The target is the heat shock protein HspQ from an Omnitrophica bacterium.

Target sequence: MNGKKVSNFKFEVGQIIFHKRYKYRGVIFDRDPACKADESWYQKNQTQPDRKQPWYHVLVHDAAHTTYVAESNLEPDDTGEPVRHPILPRIFKSFVNNRYYHQSMN

Starting nanobody, numbered sequentially along the chain: DVQLVESGGGLVQPGGSLRLSCAASESIAGVVLMAWYRQGPGEQRELVAVISREGSSYYADSVKGRFTISRDNAKNMVYLLMSNLRPEDTAVYYCNRGGPGPWGQGTQVTVSS

In silico complex, binder last:
């Protein structure tokens, strides 16, 4: 298997997602091919998902904080609604076809 | 993995200024958010400021107008310029990549007359 460092990311930066266990929506603003949180943080994680899958940094809808979530805990958002987060306008400049982009689309 | 080392803290009188530095062991050029947090005695760690890869910033209401976050992607440095310091700004200050650890040791800021 020659896909060791090449992660097949299920989700894209700027994509709206839903956390299956904790039932919240958010926007992915960064992603890692494997968990980069330290062992102390990981041991406190209630779900203990596999560290070797992709992990996503998420702006949580209607909150001021972010989360760091394993791919296995996420699914695509099915509402089609925008996300509200105070940091979101500092990262993304446009919203087109239910996805956020770093660059202005015009 | 990535190590973040904070420095520049110290003892300062109210109204004073300090500049905190955060040195990263790996490139931060691709890191979407860099942030400063602080933790006062007996308190939970709270967000102070964030800065995007492109230099756009956001501040907690308690520090807005007094603190300035910046980043130098070429030098792998993040800074927090703190002005008009108040006793309630006393805390250990930490930099972070916008979420979970790793956390460094932090740098102590003490504002006292």
């Amino acid at each position: 298997m020659n896909g060791k460092k090449v992660s097949n990311f299920k989700f894209e930066v700027g994509q709206i997602i839903f956390h299956k266990r904790y039932k919240y929506r958010g926007v992915i603003f960064d992603r890692d091919p494997a968990c980069k949180a330290d062992e102390s943080w990981y041991q406190k994680n209630q779900t203990q998902p596999d560290r070797k899958q992709p992990w996503y940094h998420v702006l949580v809808h209607d909150a001021a904080h972010t989360t760091y979530v394993a791919e296995s805990n996420l699914e695509p958002d099915d509402t089609g609604e925008p996300v509200r987060h105070p940091i979101l306008p500092r990262i993304f400049k446009s919203f087109v076809n239910n996805r956020y982009y770093h660059q202005s689309m015009n | 993995d990535v190590q973040l080392v904070e420095s520049g803290g110290g003892l300062v009188q109210p109204g004073g200024s300090l500049r905190l530095s955060c040195a990263a062991s790996e490139s931060i050029a691709g890191v979407v958010l860099m942030a400063w947090y602080r933790q006062g005695p007996g308190e939970q760690r709270e967000l102070v400021a964030v800065i995007s890869r492109e230099g756009s910033s956001y501040y907690a209401d308690s520090v807005k107008g007094r603190f300035t976050i910046s980043r130098d992607n070429a030098k792998n440095m993040v800074y927090l310029l703190m002005s008009n310091l108040r006793p309630e700004d006393t805390a250990v200050y930490y930099c972070n990549r916008g979420g979970p650890g790793p956390w460094g040791q932090g740098t102590q800021v003490t504002v006292s007359s």

All structures and outcomes here were computed, and none rests on a binding measurement.

The first mutant combined G30R, L33F and R97Q, and predicted affinity was essentially unchanged. In CDR1, F33 kept the leucine's contacts with target F29 and I87 but lost I91, while R30 found no steady partner. In CDR3, Q97 removed a positive charge near target K36 without forming a lasting contact. The pose shifted, bringing binder Y37 and L47 onto the target and costing binder V32 its backbone hydrogen bond, so gains and losses may have cancelled. The starting design remained the parent sequence.

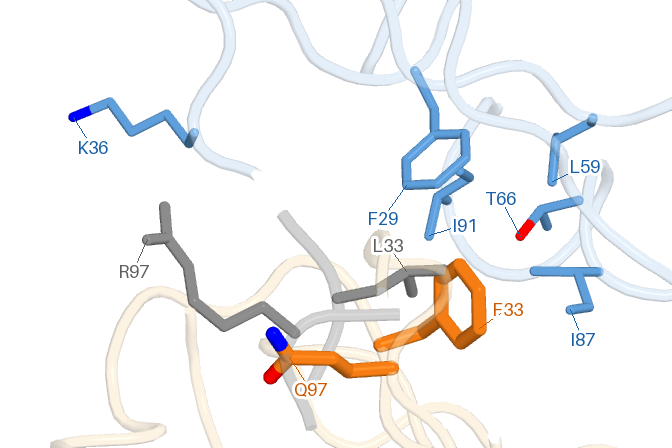
L33F and R97Q with target F29, K36, I87 and I91; in close-ups, old side chains are gray, new ones orange and target residues blue. In every panel, a dashed line is a polar contact in that particular model; the description keeps to bonds found in a majority of the models.

With G30S, L33G and Y58W, predicted affinity was much lower. No reliable binding pose emerged. In the parent, L33 lay against target F29, I87 and I91, and Y58 of CDR2 covered target P86, I87 and R90. Glycine would leave that hydrophobic patch partly bare, and tryptophan might not fit the tyrosine's space, but these effects could not be separated.

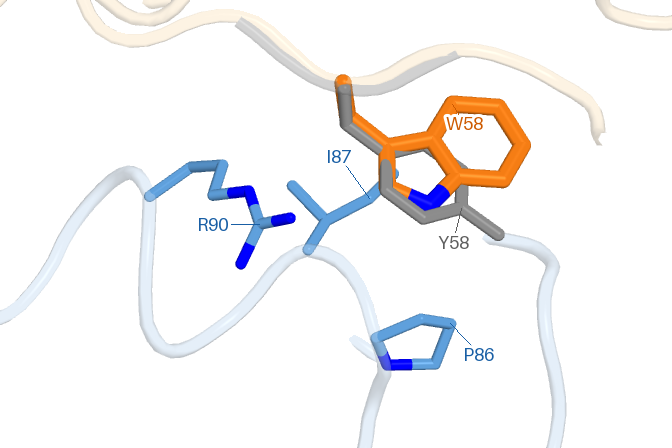
Y58W laid onto the parent pose, beside target P86, I87 and R90.

The CDR2 replacements S52R, S56T and Y58T were far inferior by the score. Binder S52 had hydrogen-bonded to the backbone of target R90, and both S56 and Y58 had rested against that residue. The mutant could not be placed with confidence. Plausibly, the new arginine crowded and repelled R90, or T58 was too short to stand in for the aromatic ring.

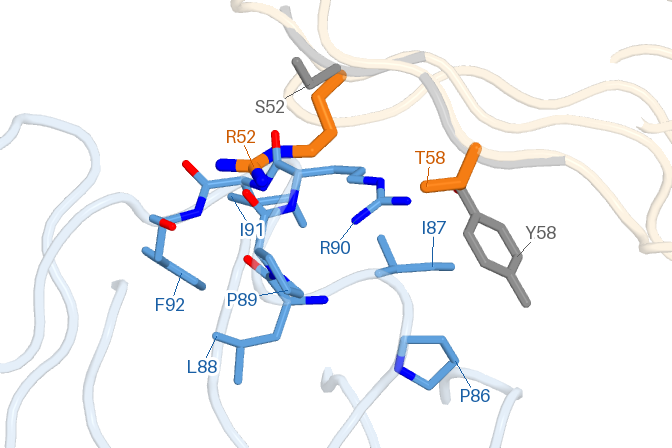
Y58T and S52R laid onto the parent pose, near target P86, I87 and R90.

V32I, S52D and R53Y together also gave much lower predicted affinity. Binder V32 had nestled against target F29, D30 and I91, whereas R53 had only grazed target H102. With no dependable pose, the cause was uncertain. One candidate was D52, since a charged aspartate cannot donate a hydrogen bond to a backbone carbonyl as serine can.

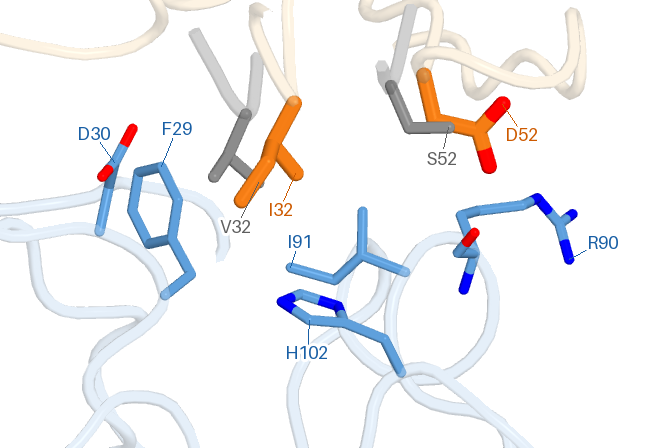
V32I and S52D with target F29, D30, R90, I91 and H102.

For L33N on its own, predicted affinity was far lower. The model no longer settled on a pose. Asparagine is close to leucine in size, but it offers a polar amide to the nonpolar side chains of target F29, I87 and I91. This suggested that the patch needed a hydrophobic partner at binder position 33.

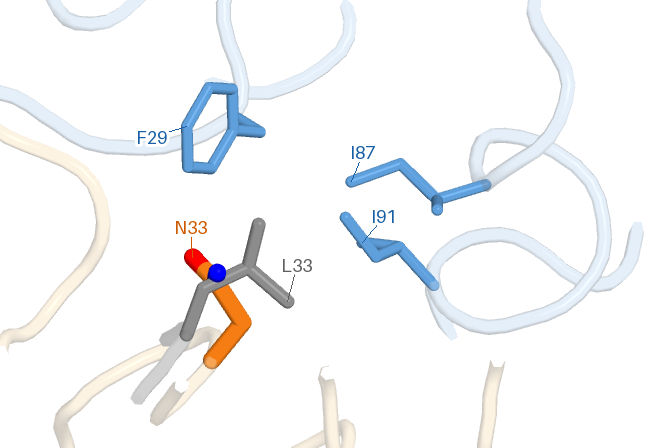
L33N beside target F29, I87 and I91.

A mutant carrying L33I, S52D and S57R was greatly inferior by the score. Its placement was again unreliable. Isoleucine preserved hydrophobicity at 33 but changed the branching, D52 replaced the hydroxyl that had bonded to target R90, and R57 added positive charge where the binder backbone had met that same arginine. Any of these could have contributed.

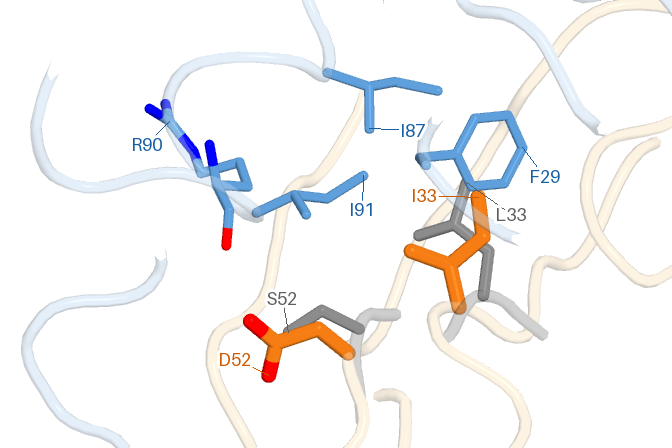
L33I and S52D near target F29, I87, R90 and I91.

Introducing S56E, Y58D and P100D left predicted affinity much lower. No trustworthy complex was obtained, even though acids near target R90 might look attractive. Y58D removed the ring covering target P86 and I87, and P100D put a charge where the CDR3 proline had fitted against target A37, W41 and Y68. Losing nonpolar contact at both sites probably outweighed any charge pairing.

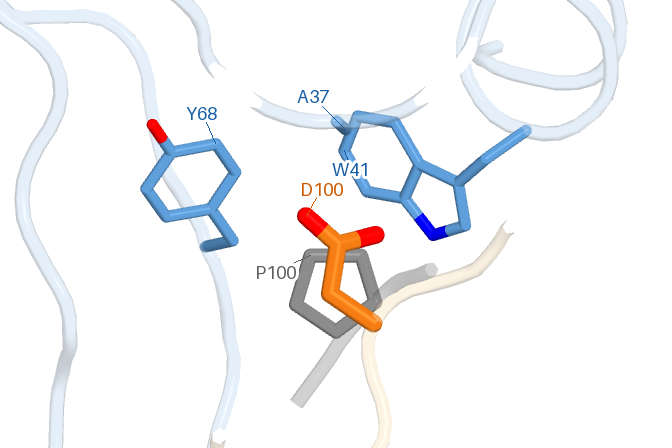
P100D laid onto the parent pose, beside target A37, W41 and Y68.

Next came G30S, V31I and G99M, for which predicted affinity was much higher. Positions 30 and 31 only brushed target D30, before and after. Binder G99 had hardly reached target T66, but methionine extended across target K36, A37 and Y68, where a flexible, nonpolar chain could suit the ring and the lysine's hydrocarbon stem. Binder D1 also met target K36 and binder R97 gained a hydrogen bond to target H57, while binder G98 lost its backbone bond to target T66. The contacts pointed to M99, though this mutant did not isolate it. All three replacements entered the parent sequence.

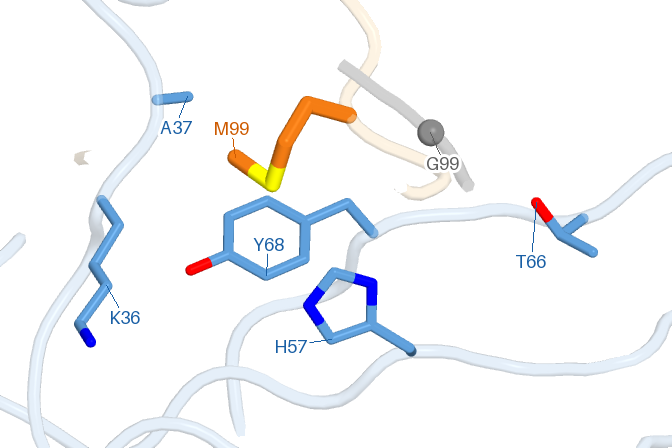
G99M with target K36, A37, H57, T66 and Y68.

S57D made no real difference to the score and was not kept. Binder position 57 hydrogen-bonded to target R90 through its backbone, which aspartate did just as serine had. The added negative charge formed no salt bridge.

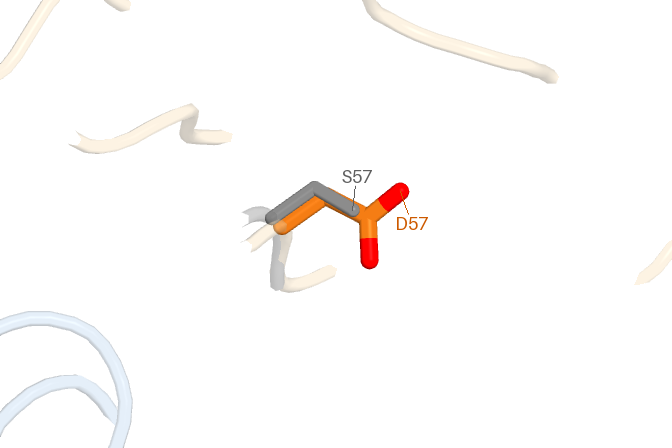
S57D, with no target residue close enough to be drawn.

Predicted affinity was lower for V32F. The phenylalanine retained the valine's contacts with target F29, D30 and I91, including the backbone hydrogen bond, and also reached target H102. However, binder L33 lost I87 and I91, and binder S57 lost its bond to target R90, although S56 gained one. The larger ring seemed to win its extra contact by displacing its neighbours.

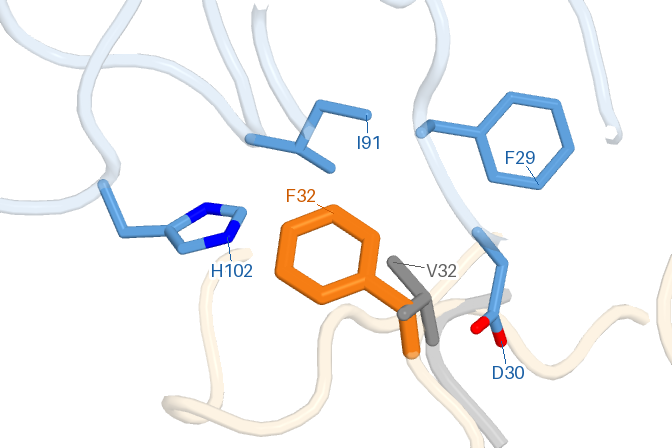
V32F beside target F29, D30, I91 and H102.

The S56G mutant scored about level with the parent sequence, which was retained. Glycine gave up most of the serine's contact with target R90, while binder E54 came to rest against target H102. Either the serine contributed little or the new contact made up for it.

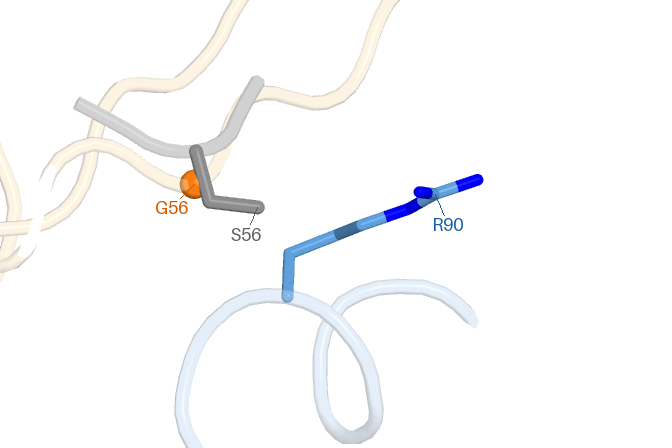
S56G next to target R90.

Combining S52D, G98Q and P100N produced a design far inferior by the score. It had no convincing pose. In this parent, S52 made only marginal contact with target R90, as did G98 with target H57 and T66, but P100 sat against target A37, W41 and Y68. Asparagine would match those rings poorly, and glutamine might have restricted a loop that relied on glycine. The share due to each replacement was unknown.

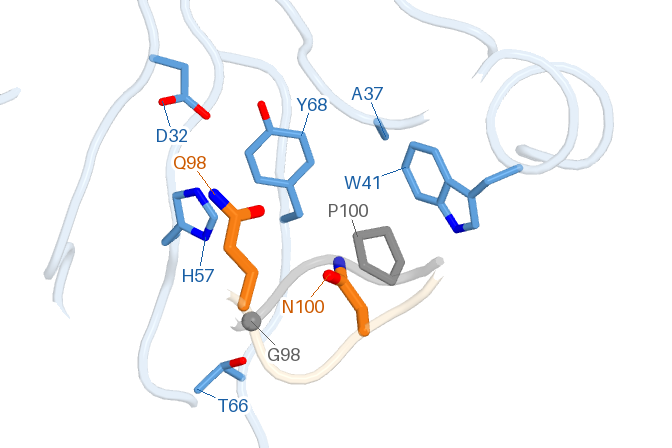
P100N and G98Q laid onto the parent pose, near target A37, W41, H57, T66 and Y68.

With S30D, predicted affinity stayed about the same, and the serine was kept. Both residues merely skirted the target's own D30. Even a like charge carried no evident penalty, consistent with binder position 30 lying at the edge of the interface.

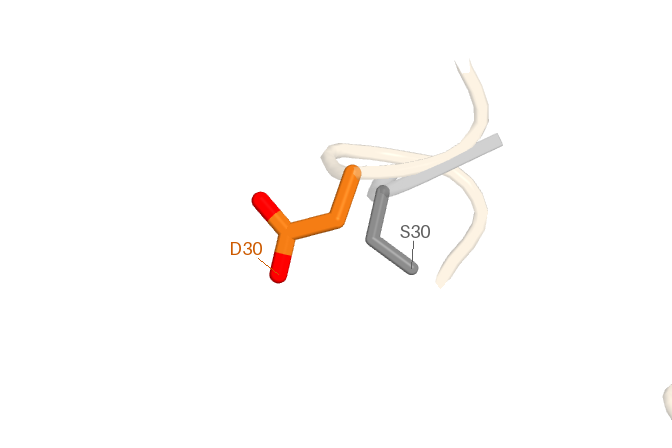
S30D, with no target residue near enough to be shown.

G101S was superior by the score. The glycine had scarcely contacted target D38. Serine formed a backbone-to-backbone hydrogen bond and a further hydrogen bond with D38, and it leaned against target W41. A small hydroxyl side chain suits an aspartate partner and probably helped secure this end of CDR3. This mutant became the parent sequence.

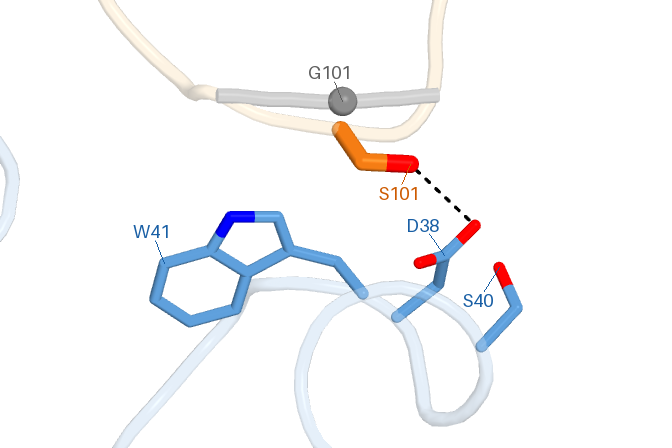
G101S with target D38, S40 and W41.

For V32I, R97L and G98W, predicted affinity was much lower. The complex could not be modelled with confidence. In the current parent, binder R97 formed salt bridges with target D30 and D32 and a hydrogen bond to target H57, none of which a leucine side chain could supply. Tryptophan also added considerable bulk near target H57 and T66, and I32 enlarged a closely surrounded residue, so the arginine's loss was only one possible cause.

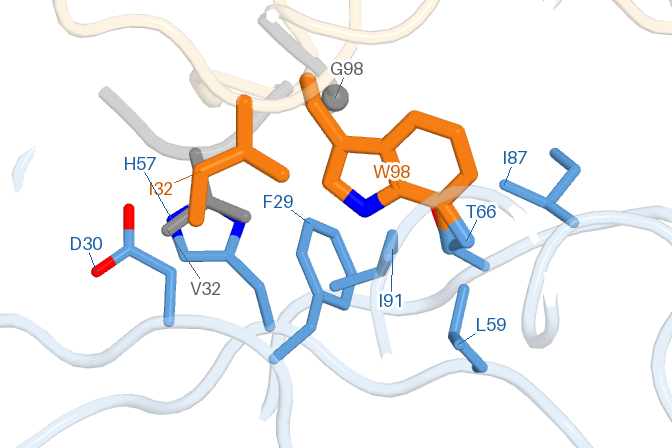
G98W and V32I near target F29, D30, H57, T66 and I91.

The single replacement S101Y proved far inferior by the score. Tyrosine abandoned target D38 and W41, instead hydrogen-bonding to target D32 and H57 and lying against K36 and H57. Binder R97 lost its own bond to H57, and binder D1 and V50 lost contact with target K36 and I87, respectively. The ring apparently did not fit the serine's site and disturbed the interface by settling elsewhere.

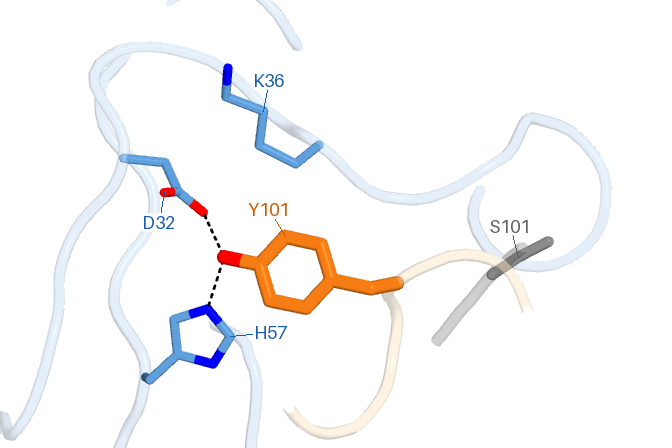
S101Y with target D32, K36 and H57, the old binder laid onto the new pose.

Predicted affinity was far lower with V32I, Y58H and P100M. Binder I32 preserved all the valine's contacts, but H58 had only a tenuous hold on target P86 and I87. M100 kept target Y68 and exchanged W41 for H57, while the neighbouring binder M99 lost target K36, A37 and Y68. The contacts thus implicated positions 58 and 100 more than 32, and suggested that the rigid proline had helped position M99.

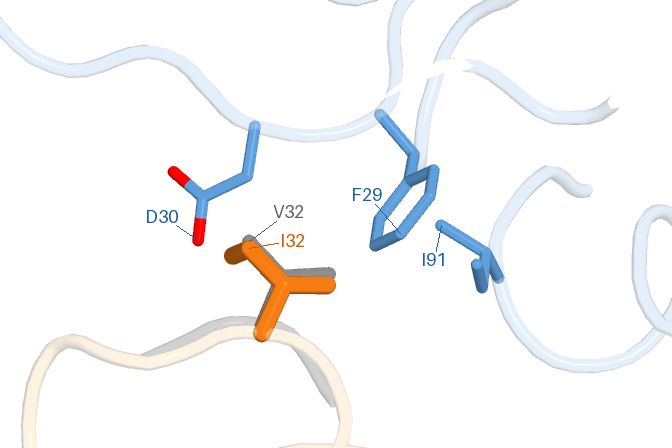
V32I beside target F29, D30 and I91.

Reverting position 99 with M99G made predicted affinity much lower. The methionine had spanned target K36, A37, H57 and Y68, whereas glycine kept only a faint contact with H57. Binder D1 also left K36, and binder S101 lost its backbone-to-backbone bond with target D38, though it still bonded to that residue's backbone. This isolated the methionine's importance and supported it as a main source of the earlier gain.

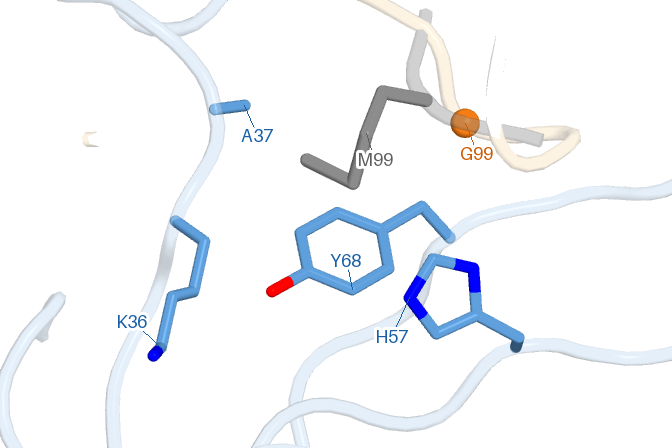
M99G with target K36, A37, H57 and Y68.

P102N was neither superior nor inferior by the score, and it was not adopted. The proline had rested against target D38, while asparagine hydrogen-bonded to the backbone of target K36 and D38. Binder S101 meanwhile exchanged its original bonds to D38 for a different one and some close contact. The hydrogen bonds appeared to have been rearranged with no net benefit.

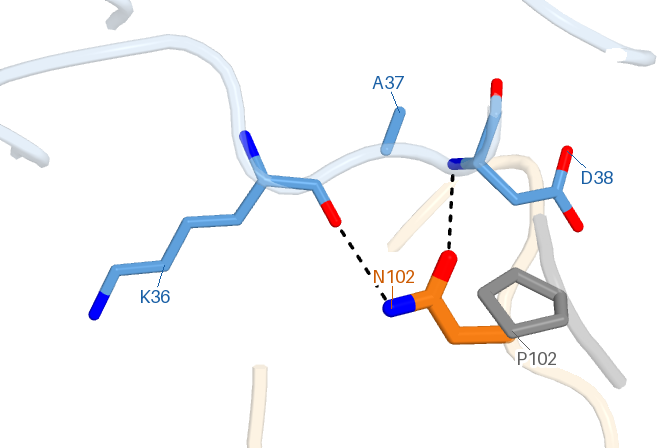
P102N beside target K36, A37 and D38.

The best design overall carried G30S, V31I, G99M and G101S. Its predicted affinity was much higher than that of the starting nanobody, and its interface was modelled with confidence.

Final sequence: DVQLVESGGGLVQPGGSLRLSCAASESIASIVLMAWYRQGPGEQRELVAVISREGSSYYADSVKGRFTISRDNAKNMVYLLMSNLRPEDTAVYYCNRGMPSPWGQGTQVTVSS

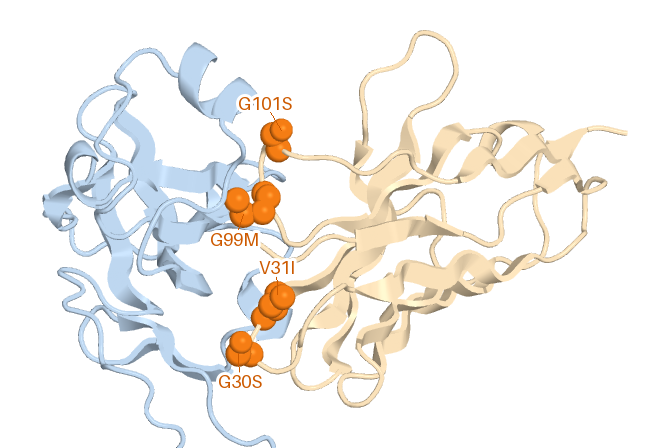
The final complex, with the target pale blue, the binder pale orange and side chains that differ from the start as orange spheres.

Against HspQ, the predictions favored well-fitted nonpolar cover for target F29, P86, I87 and I91, supplied by binder V32, L33, V50 and Y58. Position 32 did better with valine than with phenylalanine, and position 33 appeared to need a hydrophobic side chain. Every mutant that replaced Y58 or contained S52D fared badly, though always alongside other replacements.

In CDR3, they favored a long nonpolar methionine at 99 across target K36, A37, H57 and Y68, and a small hydrogen-bonding serine at 101 beside target D38. Keeping P100 against target W41 and Y68, and R97 by target D30, D32 and H57, also looked sensible, with less direct support. Binder positions 30, 56, 57 and 102 tolerated the single replacements tried. The clearest things to avoid were a polar residue at 33, a missing side chain at 99, and aromatic bulk at 32 or 101, where new contacts came at the expense of existing ones.